# Nanobody swaps against a zinc D-Ala-D-Ala carboxypeptidase

The target is zinc D-Ala-D-Ala carboxypeptidase from Bacteroidales, possibly a single domain of it.

Target sequence: MTPNFPLAELLRSPTAQFHSVSNLPGMDELNALMDLAVYLLQPLRNAAGCPVTVTSGYRSPQLNKIVNGAKNSQHMKGQAADCTAPCGADRLLDILQSLNIPFDQAILYRKRNFLHLSYNPSNNRRQIIIKK

Starting nanobody, numbered sequentially along the chain: QVQLVESGGGLVQAGGSLRLSCAASESISNFLFIGWFRQAPGPEREFVATIVIDIDLAYYRNSVKGRFTISRDNAKNTVYLQMNNMKPEDTAVYYCAASRGFASFKAEGYDYWGQGTQVTVSS

A model of the two together, with the target as the first chain:
């Protein structure tokens, strides 16, 4: 996929494994995951200078139900990833904004210290939402 | 210089089976996608099947799903296309193609191509 974001990391789900449910993308979702990795995640990782870990990437419809995800979640479209880093999610968001890296949605979860990121090449809104 | 060499083409009766091989001149783990396209008389190469090497995940054209299976042998640097229950409309020149990066499921996304092998299905 890219140097720091192999496709396997974008598909990995211990929750799917525990519940014995499939987490395999279709062709459209695979294309979207590539765009997400190439245009958003890898540039952000290069600028951060520290490892960025995807804790939740693609979610099949079954997996999304199990984790109580939103009905129209961009994770189901291969458009979203939840990320952590040693430098902190606040720092990742700061870098994202200052370097004009394209994104659709960035949701900062301060207490849990992760950043939800999405990329949609037909509609990158640059929407920022901060949650406690 | 990357080389892809197809083999296993030939003549088969409808309902029969063939297995195509694509031998790469380097380790197939150096590629992200290796797949098969086919060209009947006409201008366009048609997607048949592809495998995402690092996760061993296969994708198929709808018209071959359930009949064709793509697989690989890393030790032999070879990707296979098992074609079962073949139909006259499967008649084409079959090409192996590979990419080191992301390739769409269209020919334009693949950088390396074999010379092709003829498959003919008689009624």
């Amino acid at each position: 996929m890219t140097p720091n974001f192999p496709l396997a990391e974008l598909l990995r789900s211990p929750t799917a494994q525990f519940h014995s449910v499939s987490n395999l993308p279709g062709m459209d979702e695979l294309n979207a995951l590539m765009d997400l990795a190439v245009y958003l995640l890898q540039p952000l990782r290069n600028a951060a200078g520290c490892p960025v870990t995807v804790t939740s990437g693609y979610r099949s419809p079954q997996l999304n139900k199990i984790v109580n995800g939103a009905k129209n979640s961009q994770h189901m479209k291969g458009q979203a990833a939840d990320c952590t880093a040693p430098c902190g999610a606040d720092r990742l968001l700061d870098i994202l904004q200052s370097l004009n890296i394209p994104f659709d949605q960035a949701i900062l979860y301060r207490k849990r210290n992760f950043l939800h990121l999405s990329y949609n090449p037909s509609n990158n809104r640059r929407q920022i939402i901060i949650k406690k | 210089q990357v080389q892809l060499v197809e083999s296993g083409g030939g003549l088969v009766q409808a309902g029969g089976s063939l297995r195509l091989s694509c031998a790469a001149s380097e380790s197939i783990s150096n590629f992200l996608f290796i797949g098969w396209f086919r060209q009947a008389p006409g201008p366009e190469r048609e997607f048949v099947a592809t495998i995402v090497i690092d996760i061993d995940l296969a994708y198929y054209r709808n018209s071959v799903k359930g009949r064709f299976t793509i697989s690989r042998d890393n030790a032999k640097n070879t990707v296979y296309l098992q074609m079962n229950n073949m139909k006259p409309e499967d008649t084409a020149v079959y090409y192996c193609a590979a990419s080191r990066g992301f390739a769409s499921f269209k020919a334009e996304g693949y950088d390396y191509w074999g010379q092709g092998t003829q498959v003919t299905v008689s009624s």

All structures and binding outcomes here are computed predictions, not measurements.

## Y59G, F102Y and S104H

What happens when the starting nanobody receives Y59G in CDR2 with F102Y and S104H in CDR3?

The modelled interaction gets weaker. Originally, binder Y59 hydrogen-bonds to the backbone of target P25 and lies against G26, M27 and L30. Binder F102 touches target L30 and M34, while binder S104 grazes target N31. The mutant cannot be placed reliably, and no single swap can be blamed.

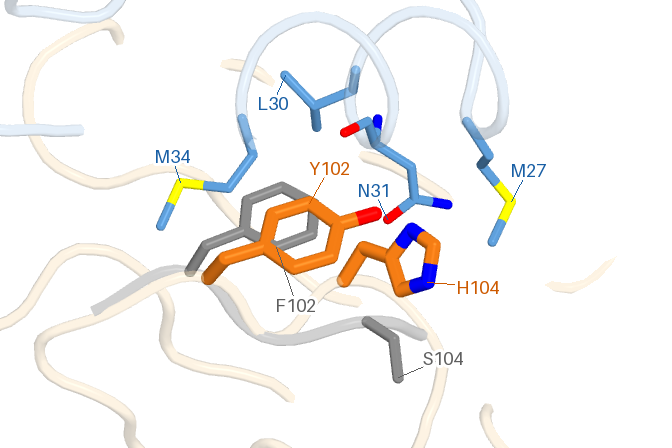
F102Y and S104H are laid onto the earlier design's pose near target M27, L30, N31 and M34, with old side chains gray, new ones orange and target residues blue. Here and below, any dashes link polar atoms that lie close in one sampled model; the text goes by what most predictions agree on, which may be fewer bonds.

## V52A, L57S and Y59F

How does CDR2 respond to V52A, L57S and Y59F?

The combination is predicted to be deleterious, so the starting design remains the current lead. Binder V52 and L57 normally meet target L7 and L24, respectively. Shrinking them removes nonpolar surface, while Y59F removes a hydroxyl. Any of these losses could matter, but the mutant's position is too uncertain to tell.

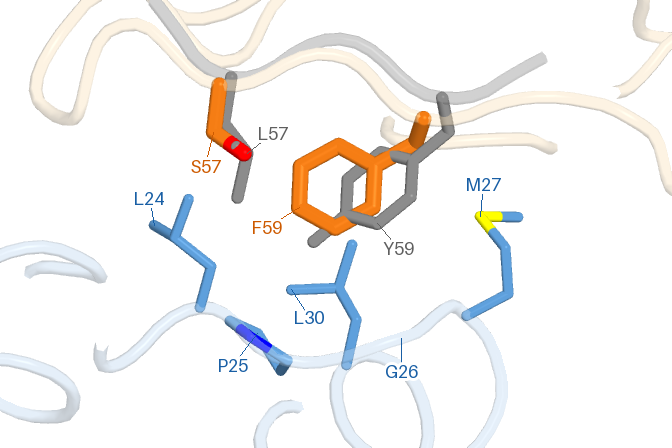
Y59F and L57S are shown with target L24, P25, G26, M27 and L30.

## F102Y

What does F102Y do by itself?

It is predicted to boost binding, and this mutant becomes the current lead. The binder's ring gives up target L30, keeps M34 and gains a hydrogen bond to D35. Tyrosine probably suits this stretch of helix because it offers both a ring for the methionine and a hydroxyl for a polar neighbor.

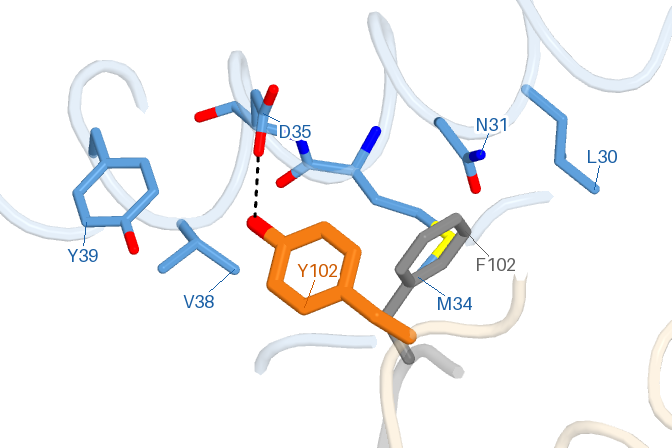
F102Y is shown with target L30, N31, M34, D35, V38 and Y39.

## Y59M

What follows from putting methionine at binder position 59?

Y59M is predicted to diminish binding. Methionine still touches target G26 and M27, but loses L30 and the bond to the P25 backbone. Binder Y102 also loses its bond to target D35, while gaining contact with M1 and T2. A flexible nonpolar chain seems to do only part of tyrosine's job.

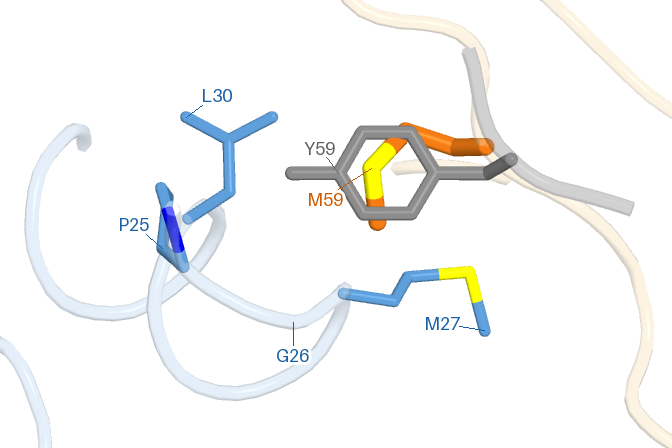
Y59M is shown with target P25, G26, M27 and L30.

## I55Y

How does the current lead fare with I55Y in CDR2?

This swap is predicted to be deleterious. Binder I55 rests against target L7 and A8, whereas tyrosine meets A8 and L11. Reaching L11 apparently does not make up for leaving L7, which suggests that a compact aliphatic side chain fits this helix better.

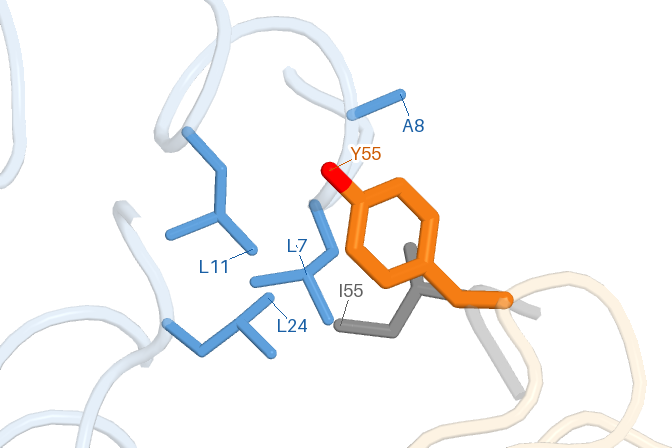
I55Y is shown with target L7, A8, L11 and L24.

## Y59N

What is the effect of a small polar side chain, introduced by Y59N?

The modelled interaction gets much weaker, and no dependable binding arrangement emerges. Asparagine can form hydrogen bonds, but probably lacks the reach and broad face with which tyrosine engages the target's P25 backbone, M27 and L30.

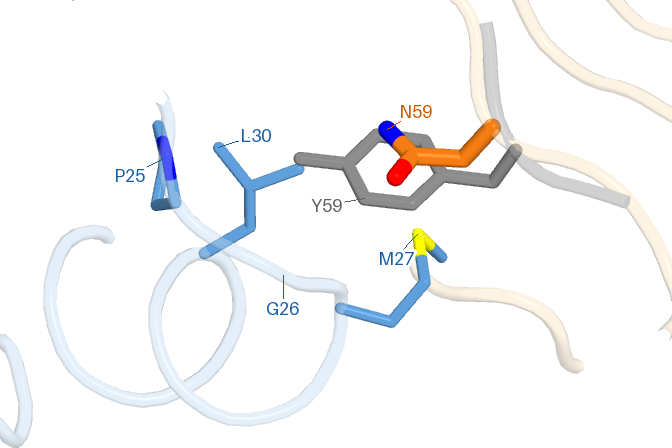
Y59N is shown with target P25, G26, M27 and L30.

## Y59P

And what does Y59P do at the same binder position?

Proline is predicted to be strongly deleterious, leaving the nanobody's placement unresolved. It has no side-chain donor for the backbone of target P25 and little surface to offer M27 and L30. It may also distort the binder's own strand.

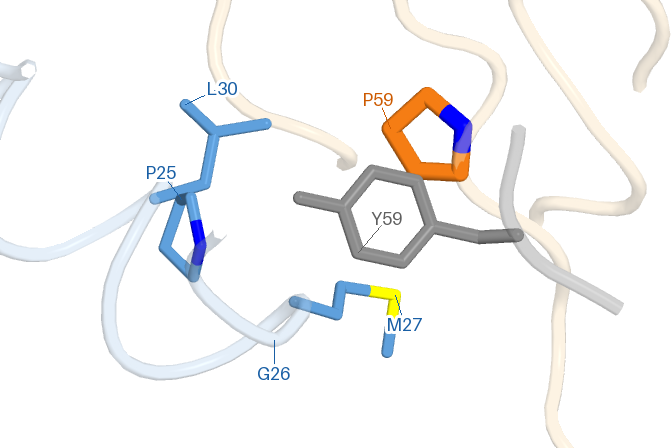
Y59P is shown with target P25, G26, M27 and L30.

## T50W

What comes of enlarging a CDR2 residue with T50W?

The swap is predicted to diminish binding. Binder T50 only brushes target M27, and tryptophan makes similarly faint contact with L30 and M34. Elsewhere, binder D54 gains a bond to the target's L7 backbone and binder I55 reaches target L11, but binder F33 loses target L30. The bulky ring may shift the interface without adding much itself.

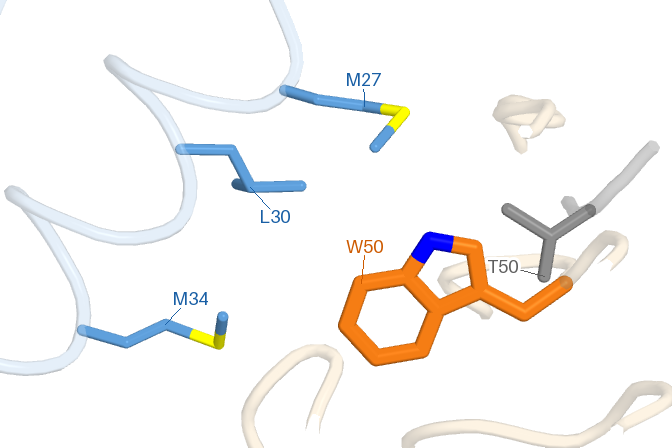
T50W is shown with target M27, L30 and M34.

## L32F, I55V and G101W

What is the result of changing every CDR, with L32F, I55V and G101W?

Together they are predicted to be neutral, so the current lead stays. In CDR2, valine preserves the contacts with target L7 and A8. In CDR1, binder F32 only skims target M1, and in CDR3, W101 finds no lasting partner. Binder Y102 switches its hydrogen bond from target D35 to N31, and binder F33 loses target L30. Valine looks tolerated, though opposing effects could cancel.

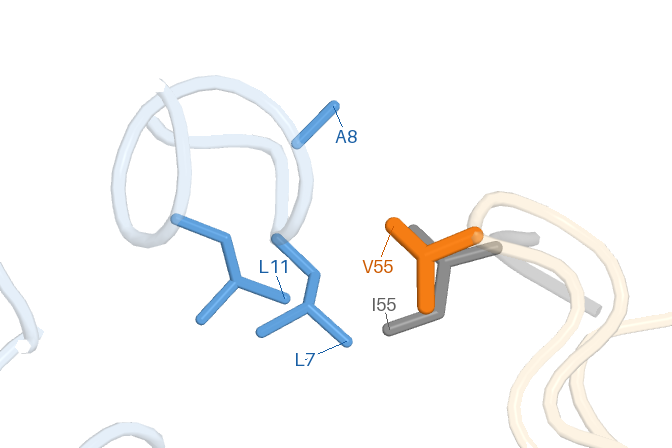
I55V is shown with target L7, A8 and L11.

## G101R, Y102I and F105H

How does CDR3 take G101R, Y102I and F105H?

Binding is predicted to diminish sharply, and the complex cannot be modelled with confidence. Isoleucine cannot supply binder Y102's bond to target D35. Histidine is more polar than binder F105, which leans on target M27, and arginine adds bulk and charge near target M34. Their separate effects are unknown.

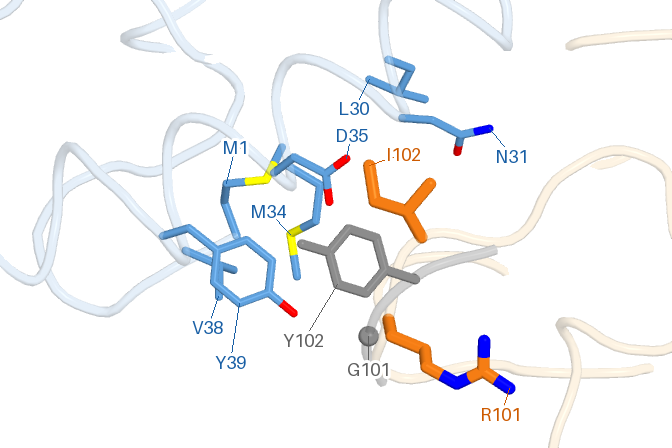
Y102I and G101R are shown with target M1, L30, N31, M34, D35, V38 and Y39.

## D54N, I55T and Y59G

What if CDR2 carries D54N, I55T and Y59G?

The trio is predicted to be highly deleterious, with no trustworthy placement. Binder D54 has only marginal contact with target L7 to lose. Likelier causes are the polar threonine beside target L7 and A8 and the removal of binder Y59's whole side chain, though neither is isolated here.

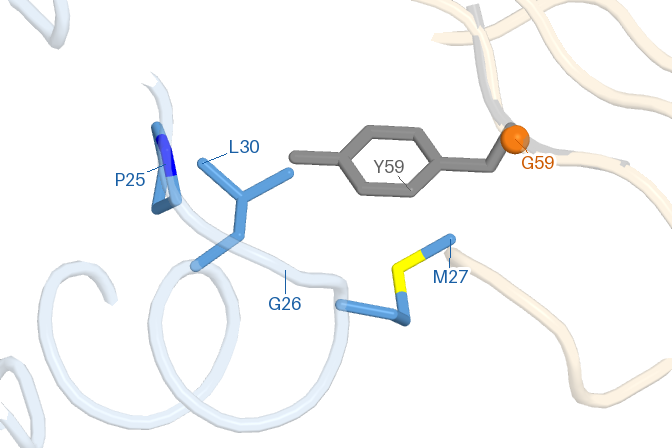
Y59G is laid onto the earlier design's pose beside target P25, G26, M27 and L30.

## F33L, Y102F and S104L

Where do F33L in CDR1 and Y102F and S104L in CDR3 leave the design?

The modelled interaction becomes far weaker, and its geometry is uncertain. Y102F undoes a helpful swap, removing the donor for target D35. F33L takes a ring away from target L30 and M34, while S104L puts a nonpolar group near target N31. All three may contribute.

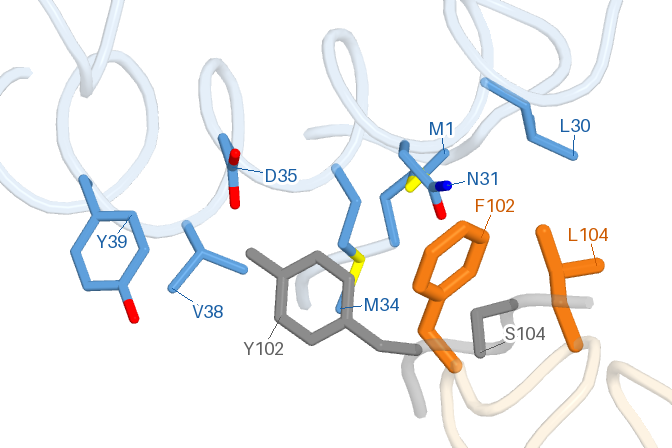
Y102F and S104L are shown with target M1, L30, N31, M34, D35, V38 and Y39.

## D54E

What does one extra methylene in CDR2, from D54E, change?

It is predicted to boost binding greatly, and the mutant becomes the current lead, keeping F102Y. Aspartate only grazes target L7, but glutamate nestles against P6 and L7 and hydrogen-bonds to the backbone of L7 and A8. The added length probably lets its carboxylate reach free amide groups at the start of this helix. Binder I55 also gains target L11, while binder F33 loses target L30.

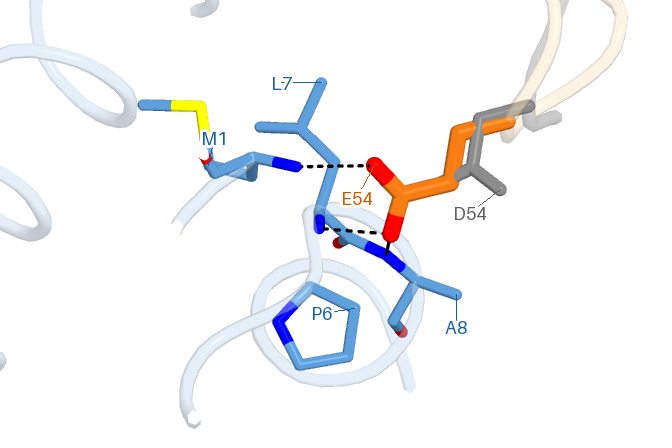
D54E is shown with target M1, P6, L7 and A8.

## Y59M alongside E54

How does Y59M behave now that the binder has E54?

It is again predicted to be deleterious. As before, methionine retains target G26 and M27 but loses L30 and the P25 backbone bond. Binder E54 also loses its bond to target A8, hinting that Y59 helps position the rest of CDR2.

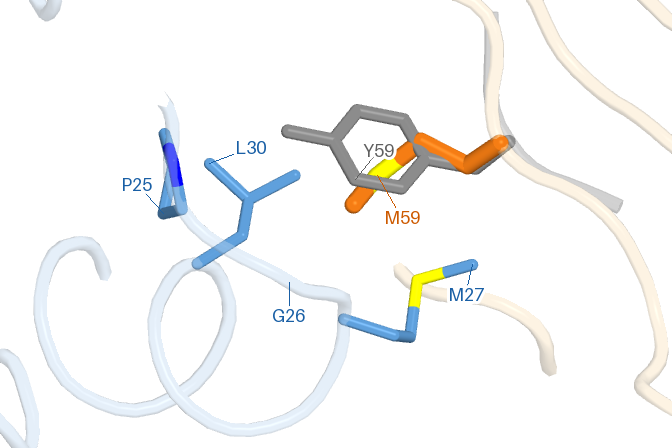
Y59M is shown with target P25, G26, M27 and L30.

## E54D, Y59H and Y102V

What do E54D, Y59H and Y102V do together?

They are predicted to diminish binding severely, and no reliable complex results. Aspartate reverses the gain at the target's L7 and A8 backbone. Histidine is shorter than binder Y59, and valine is much smaller than binder Y102, which in the current lead touches target M34 and V38. The cost cannot be divided among them.

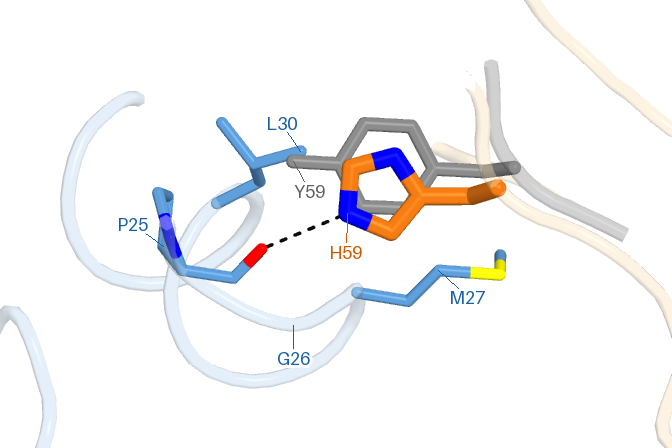
Y59H is shown with target P25, G26, M27 and L30.

## L32F, S104Y and Y110F

What is the outcome of L32F in CDR1 with S104Y and Y110F in CDR3?

This set is predicted to be beneficial, making the mutant the current lead. Where binder S104 hardly reaches target N31, tyrosine covers N31, M34 and D35 and hydrogen-bonds to D35. Binder Y102 gains contact with target L30 and bonds to the L30 and N31 backbone. Meanwhile, binder F33 loses target M34, and binder E54 loses target P6.

Binder F32 only brushes target M1 and L7, and binder position 110 makes no stable contact before or after. S104Y is therefore the likeliest contributor, but it is not tested alone.

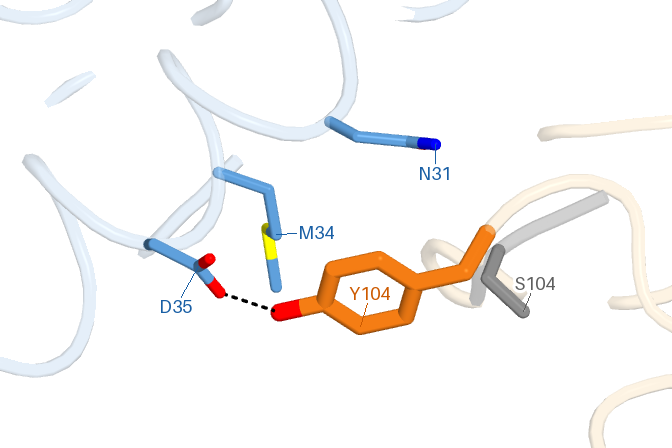
S104Y is shown with target N31, M34 and D35.

## The resulting design

This last mutant is the best overall, carrying L32F, D54E, F102Y, S104Y and Y110F. Its interface is modelled with confidence, and its predicted binding is far stronger than the starting nanobody's.

Final sequence: QVQLVESGGGLVQAGGSLRLSCAASESISNFFFIGWFRQAPGPEREFVATIVIEIDLAYYRNSVKGRFTISRDNAKNTVYLQMNNMKPEDTAVYYCAASRGYAYFKAEGFDYWGQGTQVTVSS

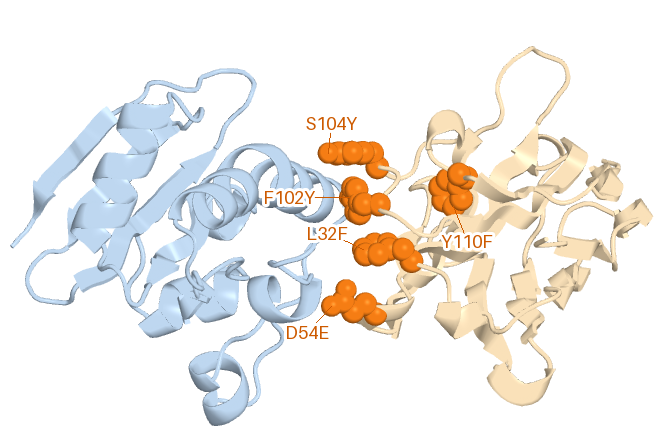
The whole final complex has the target in pale blue, the binder in pale orange and side chains that differ from the start as orange spheres.

## What this target wants

The predictions favor nonpolar coverage of the target's helices and adjoining loop, together with well-placed hydrogen bonds.

Near target L7 and A8, they favor glutamate at binder position 54, long enough to reach the backbone. Beside it, position 55 suits isoleucine, or possibly valine.

Along the target loop, they favor tyrosine at binder position 59, bonding to P25 while covering G26, M27 and L30. Binder L57 meets target L24, and the binder's framework F47 and CDR3 F105 meet target M27, although none of these is tested alone.

Around target N31, M34 and D35, they favor tyrosine at binder position 102 and probably at 104, where each pairs a ring with a hydroxyl.

In the binder, the predictions argue against replacing Y59, shortening E54, removing Y102's hydroxyl, or introducing a bulky aromatic at position 50 or 55.